# Fitting an antibody to an ArsR family regulator

The target was a bacterial transcriptional regulator of the ArsR family. Its site was a largely helical surface combining the N-terminal region with a stretch much later in the chain. The binder was an antibody Fv.

Target sequence: MRDLVNVFKALADSMRLRILKMLEKKRMCVCELTAVLKIKQSSVSHHLKILKDAGLVNDVRDGLWIDYELAREKYNDYAPGLLKELNSWLKDDAKIVKDIKMAKKVDRKDICNS

Starting Fv: VH: QVQLVQSGAEVKKPGSSVKVSCKASGGFSILSNISWVRQAPGQGLEWMGWIFPVYGDSNYAQKFQGRVIITADESSNTAYMELNSLKSEDTAVYYCAKQEFMLDSESISLFPTGFGIWGQGTMVTVSS VL: DIVLTQTPLSLPVSLGDQASISCRSSQSLLDSDGNTYLHWYLQKPGQSPKLLIYKISNRASGVPDRFSGSGSGTDFTLKISRVEAEDLGVYFCSQSDILLWTTFGAGTKLELK

All structures and binding effects described here came from prediction, not measurement. Numbering is sequential along each chain. Antibody residues are labelled heavy or light, and unlabelled residues belong to the target. Each step was compared with the working design, the best up to that point.

## The heavy-chain loops and the edge of CDR-L3

The first step was heavy Y55H/L103F/S105L. Heavy Tyr55 had rested against target Leu4 and Tyr78, hydrogen-bonding to the latter's backbone. Heavy Leu103 had touched Trp89, and heavy Ser105 had grazed Leu90 and Asp93. Predicted binding was weaker. The complex could not be modelled reliably, leaving the cause open.

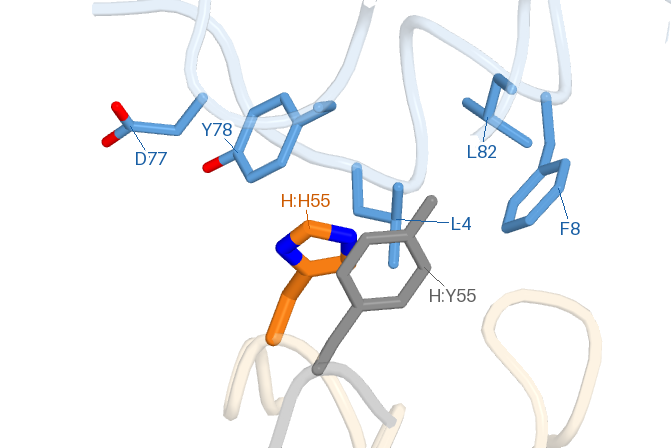
Heavy Y55H near target Leu4, Phe8 and Tyr78, with the old side chain gray, the new one orange and target residues blue. These views use one predicted model apiece and draw its polar contacts as dashes; a bond that most other predictions lack is treated as absent in the text.

Heavy F101L/L103F/S105A revisited two of those positions and added heavy Phe101, which lay against target Phe8. Predicted affinity was essentially unchanged, and the starting design stayed. Heavy Leu101 still met Phe8, while heavy Phe103 spread across Leu17, Trp89 and Leu90. This surface apparently accepted more than one hydrophobic arrangement.

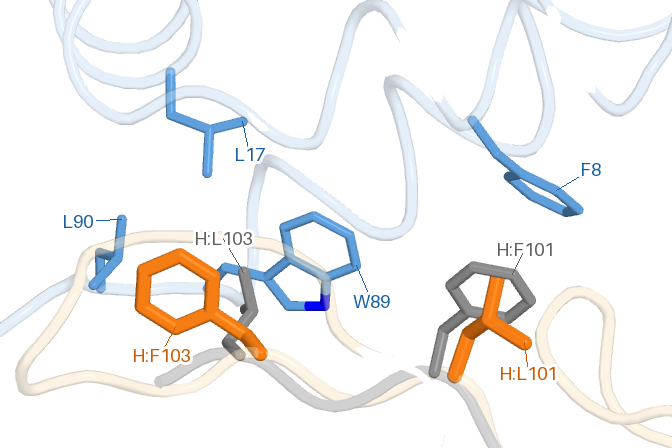
Heavy L103F/F101L with target Phe8, Leu17, Trp89 and Leu90.

Heavy S32Q/D104S and light L100E replaced residues that had no persistent contact with the target. The combination was predicted to be advantageous and became the working design. The heavy replacements still made no lasting contact, but light Glu100 formed a salt bridge with Arg2. That charge pairing was the likeliest explanation, although it was not tested alone.

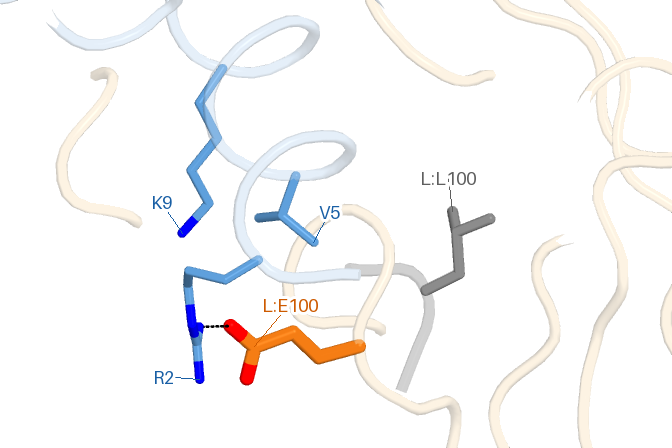
Light L100E with target Arg2, Val5 and Lys9, the old binder superimposed on the new pose.

Next came heavy L110K with light D33G. Heavy Leu110 had nestled against Phe8, Leu11 and Trp89, sharing a backbone hydrogen bond with Leu11, whereas light Asp33 had only brushed Ala12. The pair was expected to hurt. Heavy Lys110 made no stable contact, and neighbouring heavy Ser109 lost Ala12 and Asp13. A charged side chain probably suited this nonpolar patch poorly.

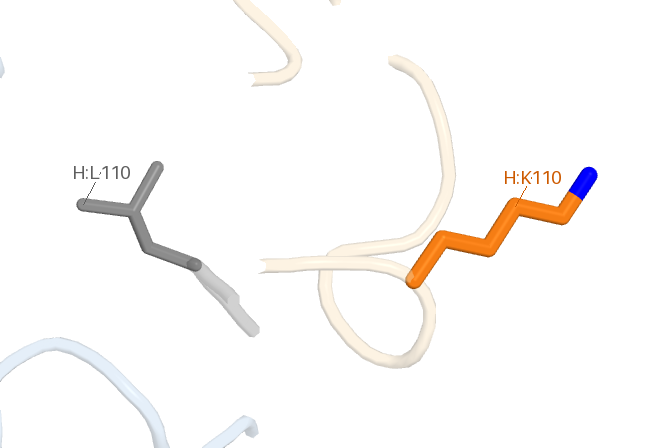
Heavy L110K, the old binder superimposed on the new pose, with no target residue near enough to draw.

Heavy Y55M/L110R changed both the tyrosine bonded to target Tyr78 and the leucine bonded to target Leu11. The result was a large predicted loss, with no trustworthy pose. Removing an aromatic ring and adding charge at the nonpolar patch could each have contributed.

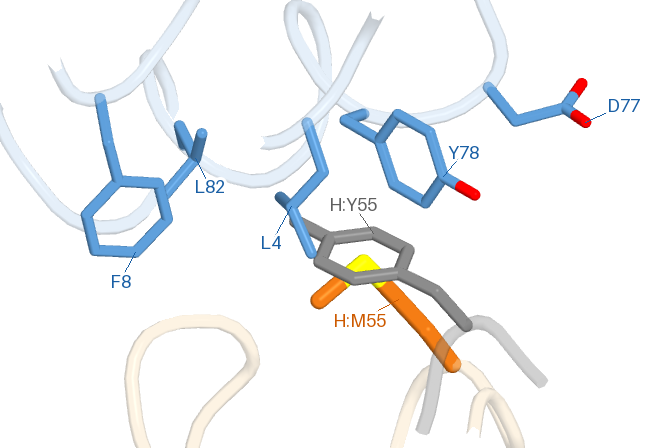
Heavy Y55M beside target Leu4, Phe8 and Tyr78.

## The surface around target Phe8

Heavy L31M and light L99V altered two leucines. The heavy one had touched Phe8 and Trp89, and the light one Leu4, Val5 and Phe8. Predicted affinity was lower. Heavy Met31 kept its partners and added Leu82, but the shorter light Val99 fell short of Phe8. Heavy Phe101 and Leu110 also left that ring, and the backbone bond to Leu11 disappeared, suggesting a loosened centre.

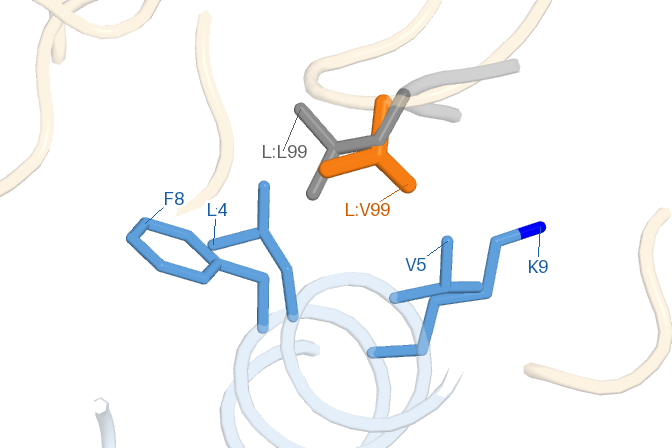
Light L99V with target Leu4, Val5, Phe8 and Lys9.

In heavy I30Y with light I98T, the heavy isoleucine had covered Gly81, Leu82 and Glu85, and the light one had leaned on Lys9. Predicted binding was much weaker. Heavy Tyr30 lost Leu82, while light Thr98 kept Lys9. A bulky ring against the helix or reduced nonpolar surface beside Lys9 may have mattered, but the contacts explained little.

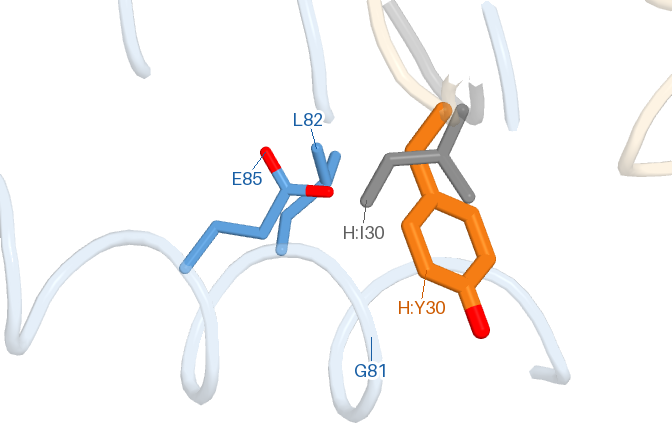
Heavy I30Y facing target Gly81, Leu82 and Glu85.

Heavy Y55F/D57E/L103D followed. Heavy Tyr55 and Asp57 had both touched Leu4 and hydrogen-bonded to Tyr78, while heavy Leu103 had met Trp89 and Leu90. This step was predicted to be severely damaging. No dependable pose emerged, though losing the tyrosine hydroxyl and placing a carboxylate against hydrophobic residues were both plausible costs.

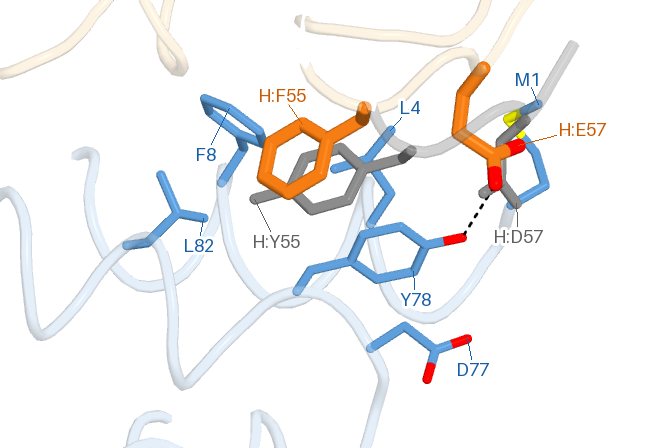
Heavy Y55F/D57E near target Met1, Leu4, Phe8 and Tyr78.

Light I98F was a single replacement of the isoleucine resting on target Lys9. Predicted binding was stronger, and it was carried forward. The phenylalanine retained Lys9 and extended to Phe8 and Ala12. Its broad ring probably covered more of the helix face, outweighing lost contacts elsewhere, such as that between heavy Leu110 and Phe8.

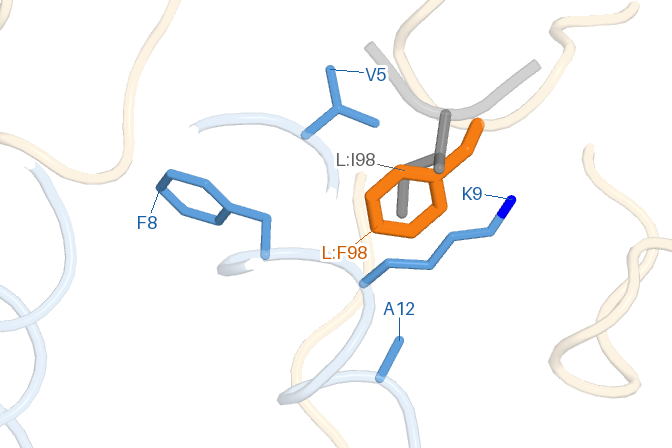
Light I98F with target Val5, Phe8, Lys9 and Ala12.

## CDR-H2 and the neighbouring loops

The next step was heavy D57V/L103V. Heavy Asp57 had hydrogen-bonded to Tyr78 and the Met1 backbone while touching Leu4, and heavy Leu103 had lain on Trp89 and Leu90. A predicted gain brought both replacements into the working design. Heavy Val57 sat against Met1, Leu4 and Tyr78, heavy Val103 kept the leucine's partners, and heavy Leu110 regained Phe8. The aspartate's hydrogen bonds may not have repaid the cost of shedding water in nonpolar surroundings, although neither valine was tested separately.

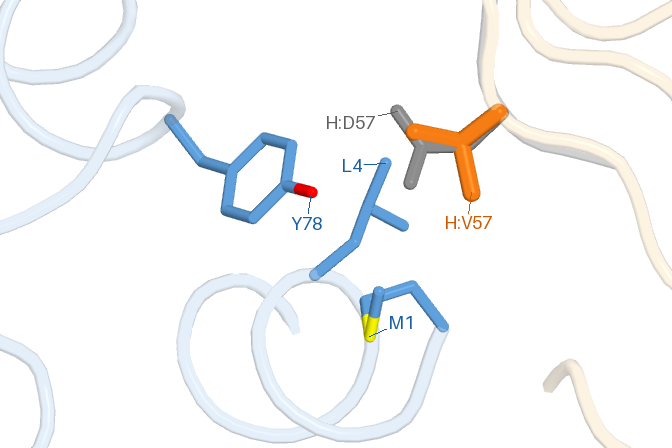
Heavy D57V among target Met1, Leu4 and Tyr78.

Heavy Y55I/S109Y exchanged the tyrosine, now spanning Leu4, Phe8 and Tyr78, and a serine beside Ala12 and Asp13. Predicted affinity was far lower. Heavy Tyr109 kept the serine's contacts, but heavy Ile55 reached only Tyr78, without a hydrogen bond, and heavy Val57 lost Met1 and Leu4. CDR-H2 seemed to depend on the tyrosine for its seating.

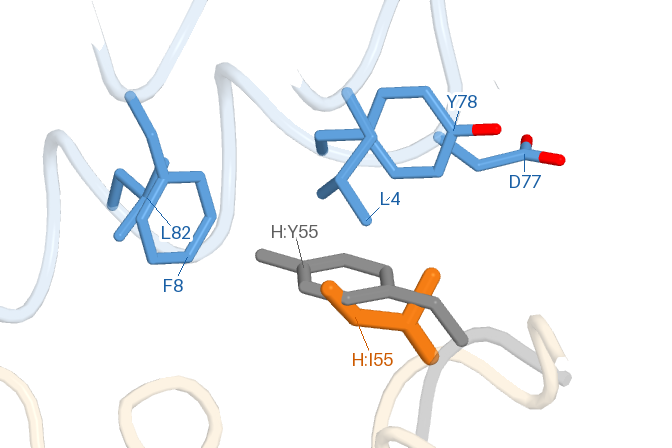
Heavy Y55I near target Leu4, Phe8 and Tyr78.

Heavy I30L and light D31Y changed the isoleucine on Gly81, Leu82 and Glu85 and an aspartate that skimmed Lys9. They were predicted to be tolerated, without benefit, and were not adopted. Both new residues kept the old contacts, consistent with a similarly sized aliphatic substitute at one position and a peripheral role for the other.

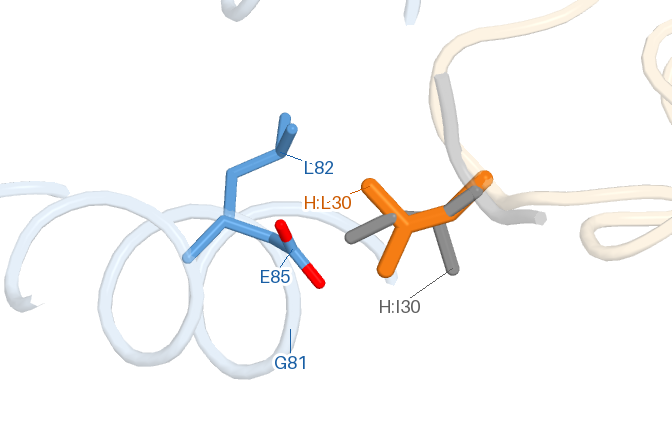
Heavy I30L against target Gly81, Leu82 and Glu85.

Heavy F52Y/S105N was then combined with light L99P. Heavy Phe52 had contacted Leu4 and Phe8, heavy Ser105 had lain at the fringe of Leu90 and Asp93, and light Leu99 had touched Val5 and Phe8. These replacements were expected to hurt badly. The heavy positions retained their partners, but light Pro99 lost Phe8 and light Phe98 lost Ala12. Proline may have reshaped CDR-L3, though the added hydroxyl of heavy Tyr52 could also have been costly.

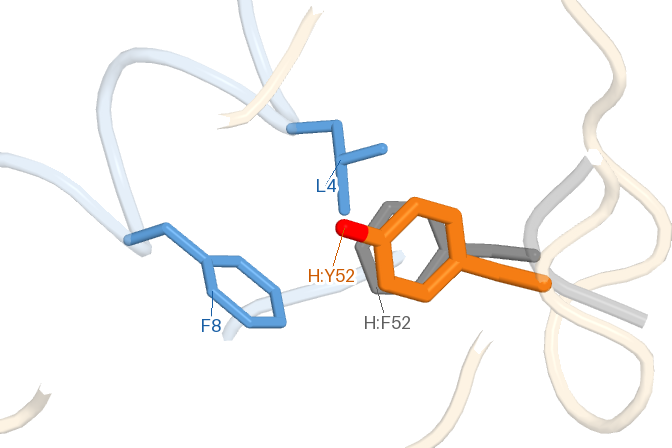
Heavy F52Y with target Leu4 and Phe8.

## CDR-L3 and the patch at target Tyr78

Heavy S58L with light L99W enlarged a serine at the edge of Met1 and the leucine on Val5 and Phe8. Predicted binding was far weaker. Heavy Leu58 remained peripheral. Light Trp99 added Leu4, yet heavy Phe52 lost Phe8 and heavy Leu31 lost Trp89, so the large indole may have displaced other parts of the interface.

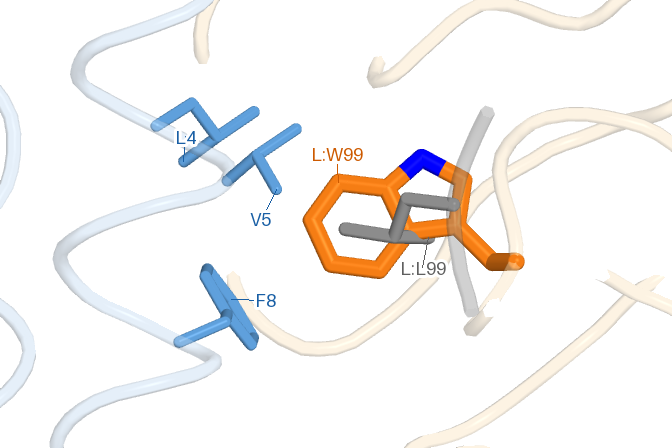
Light L99W beside target Leu4, Val5 and Phe8.

Heavy Y55F/V103T and light F98W came next. Heavy Tyr55 had bridged Leu4, Phe8 and Tyr78, heavy Val103 had met Trp89 and Leu90, and light Phe98 had covered Phe8, Lys9 and Ala12. The predicted loss was large. The packing partners all remained, but heavy Phe55 lacked the hydrogen bond to the Tyr78 backbone. That missing bond was a likely cost, as was the polar heavy Thr103 on a hydrophobic surface.

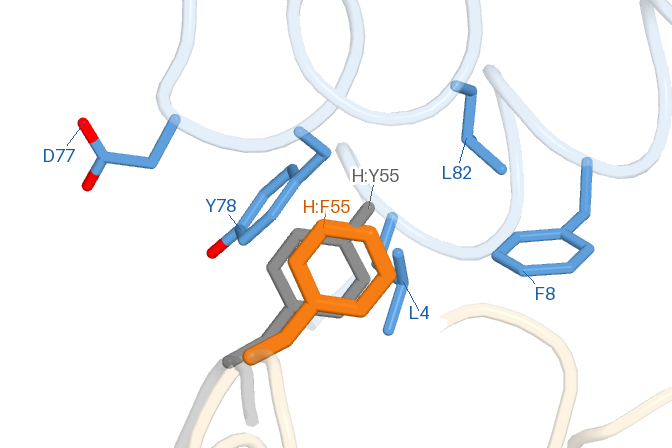
Heavy Y55F with target Leu4, Phe8 and Tyr78.

Heavy F52W/Y55S/V57I altered the CDR-H2 residues that together enclosed Met1, Leu4, Phe8 and Tyr78. Predicted affinity was much lower. Heavy Trp52 still touched Leu4 and Phe8, but heavy Ser55 and Ile57 kept only Tyr78, and the hydrogen bond was gone. Serine was probably too small to stand in for tyrosine, though its effect was not isolated.

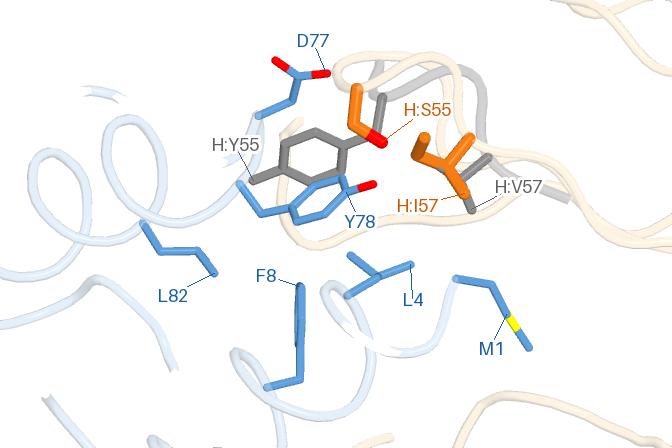
Heavy Y55S/V57I near target Met1, Leu4, Phe8 and Tyr78.

Light F98W was then tried alone, replacing the ring on Phe8, Lys9 and Ala12. Predicted binding scarcely changed, so phenylalanine stayed. Tryptophan reached the same residues, although light Leu99 lost Phe8. Either aromatic seemed acceptable, which pointed to heavy Y55F/V103T as the source of the earlier predicted loss.

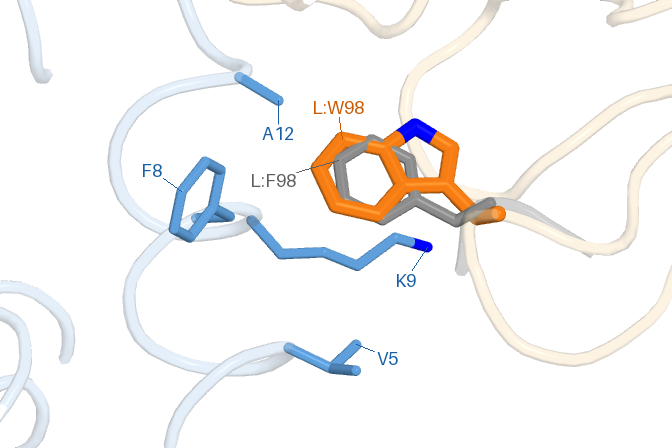
Light F98W with target Val5, Phe8, Lys9 and Ala12.

## The whole interface

The best design carried heavy S32Q/D57V/L103V/D104S and light I98F/L100E. Its predicted binding was far stronger than that of the starting Fv, and its interface was modelled with confidence.

Final Fv: VH: QVQLVQSGAEVKKPGSSVKVSCKASGGFSILQNISWVRQAPGQGLEWMGWIFPVYGVSNYAQKFQGRVIITADESSNTAYMELNSLKSEDTAVYYCAKQEFMVSSESISLFPTGFGIWGQGTMVTVSS VL: DIVLTQTPLSLPVSLGDQASISCRSSQSLLDSDGNTYLHWYLQKPGQSPKLLIYKISNRASGVPDRFSGSGSGTDFTLKISRVEAEDLGVYFCSQSDFLEWTTFGAGTKLELK

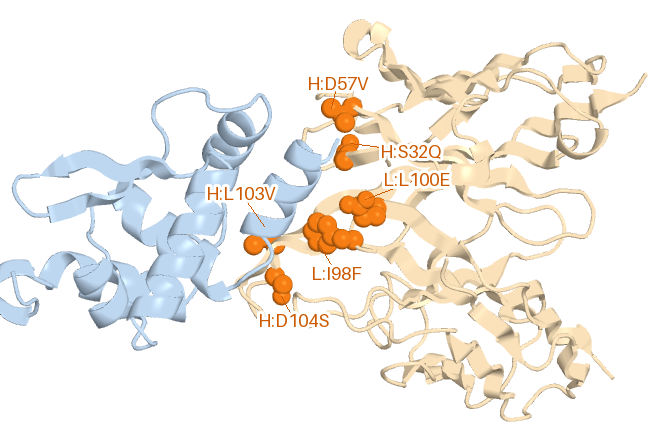
The final complex, with the target pale blue, the binder pale orange and side chains differing from the start as orange spheres.

The predictions favored a close hydrophobic fit around target Phe8, supplied by heavy Leu31, Phe52, Phe101 and Leu110, light Leu99 and an aromatic at light 98. They also favored nonpolar side chains on the flanks: valine at heavy 57 for Met1, Leu4 and Tyr78, a hydrophobic residue at heavy 103 for Trp89 and Leu90, and isoleucine or leucine at heavy 30.

The favored polar contacts ran from heavy Tyr55 to the Tyr78 backbone, from the heavy Leu110 backbone to Leu11, and from light Glu100 to Arg2. The changes to avoid, all seen only in combinations, were replacing heavy Tyr55, charging heavy 110, making heavy 103 polar, and putting valine, proline or tryptophan at light 99.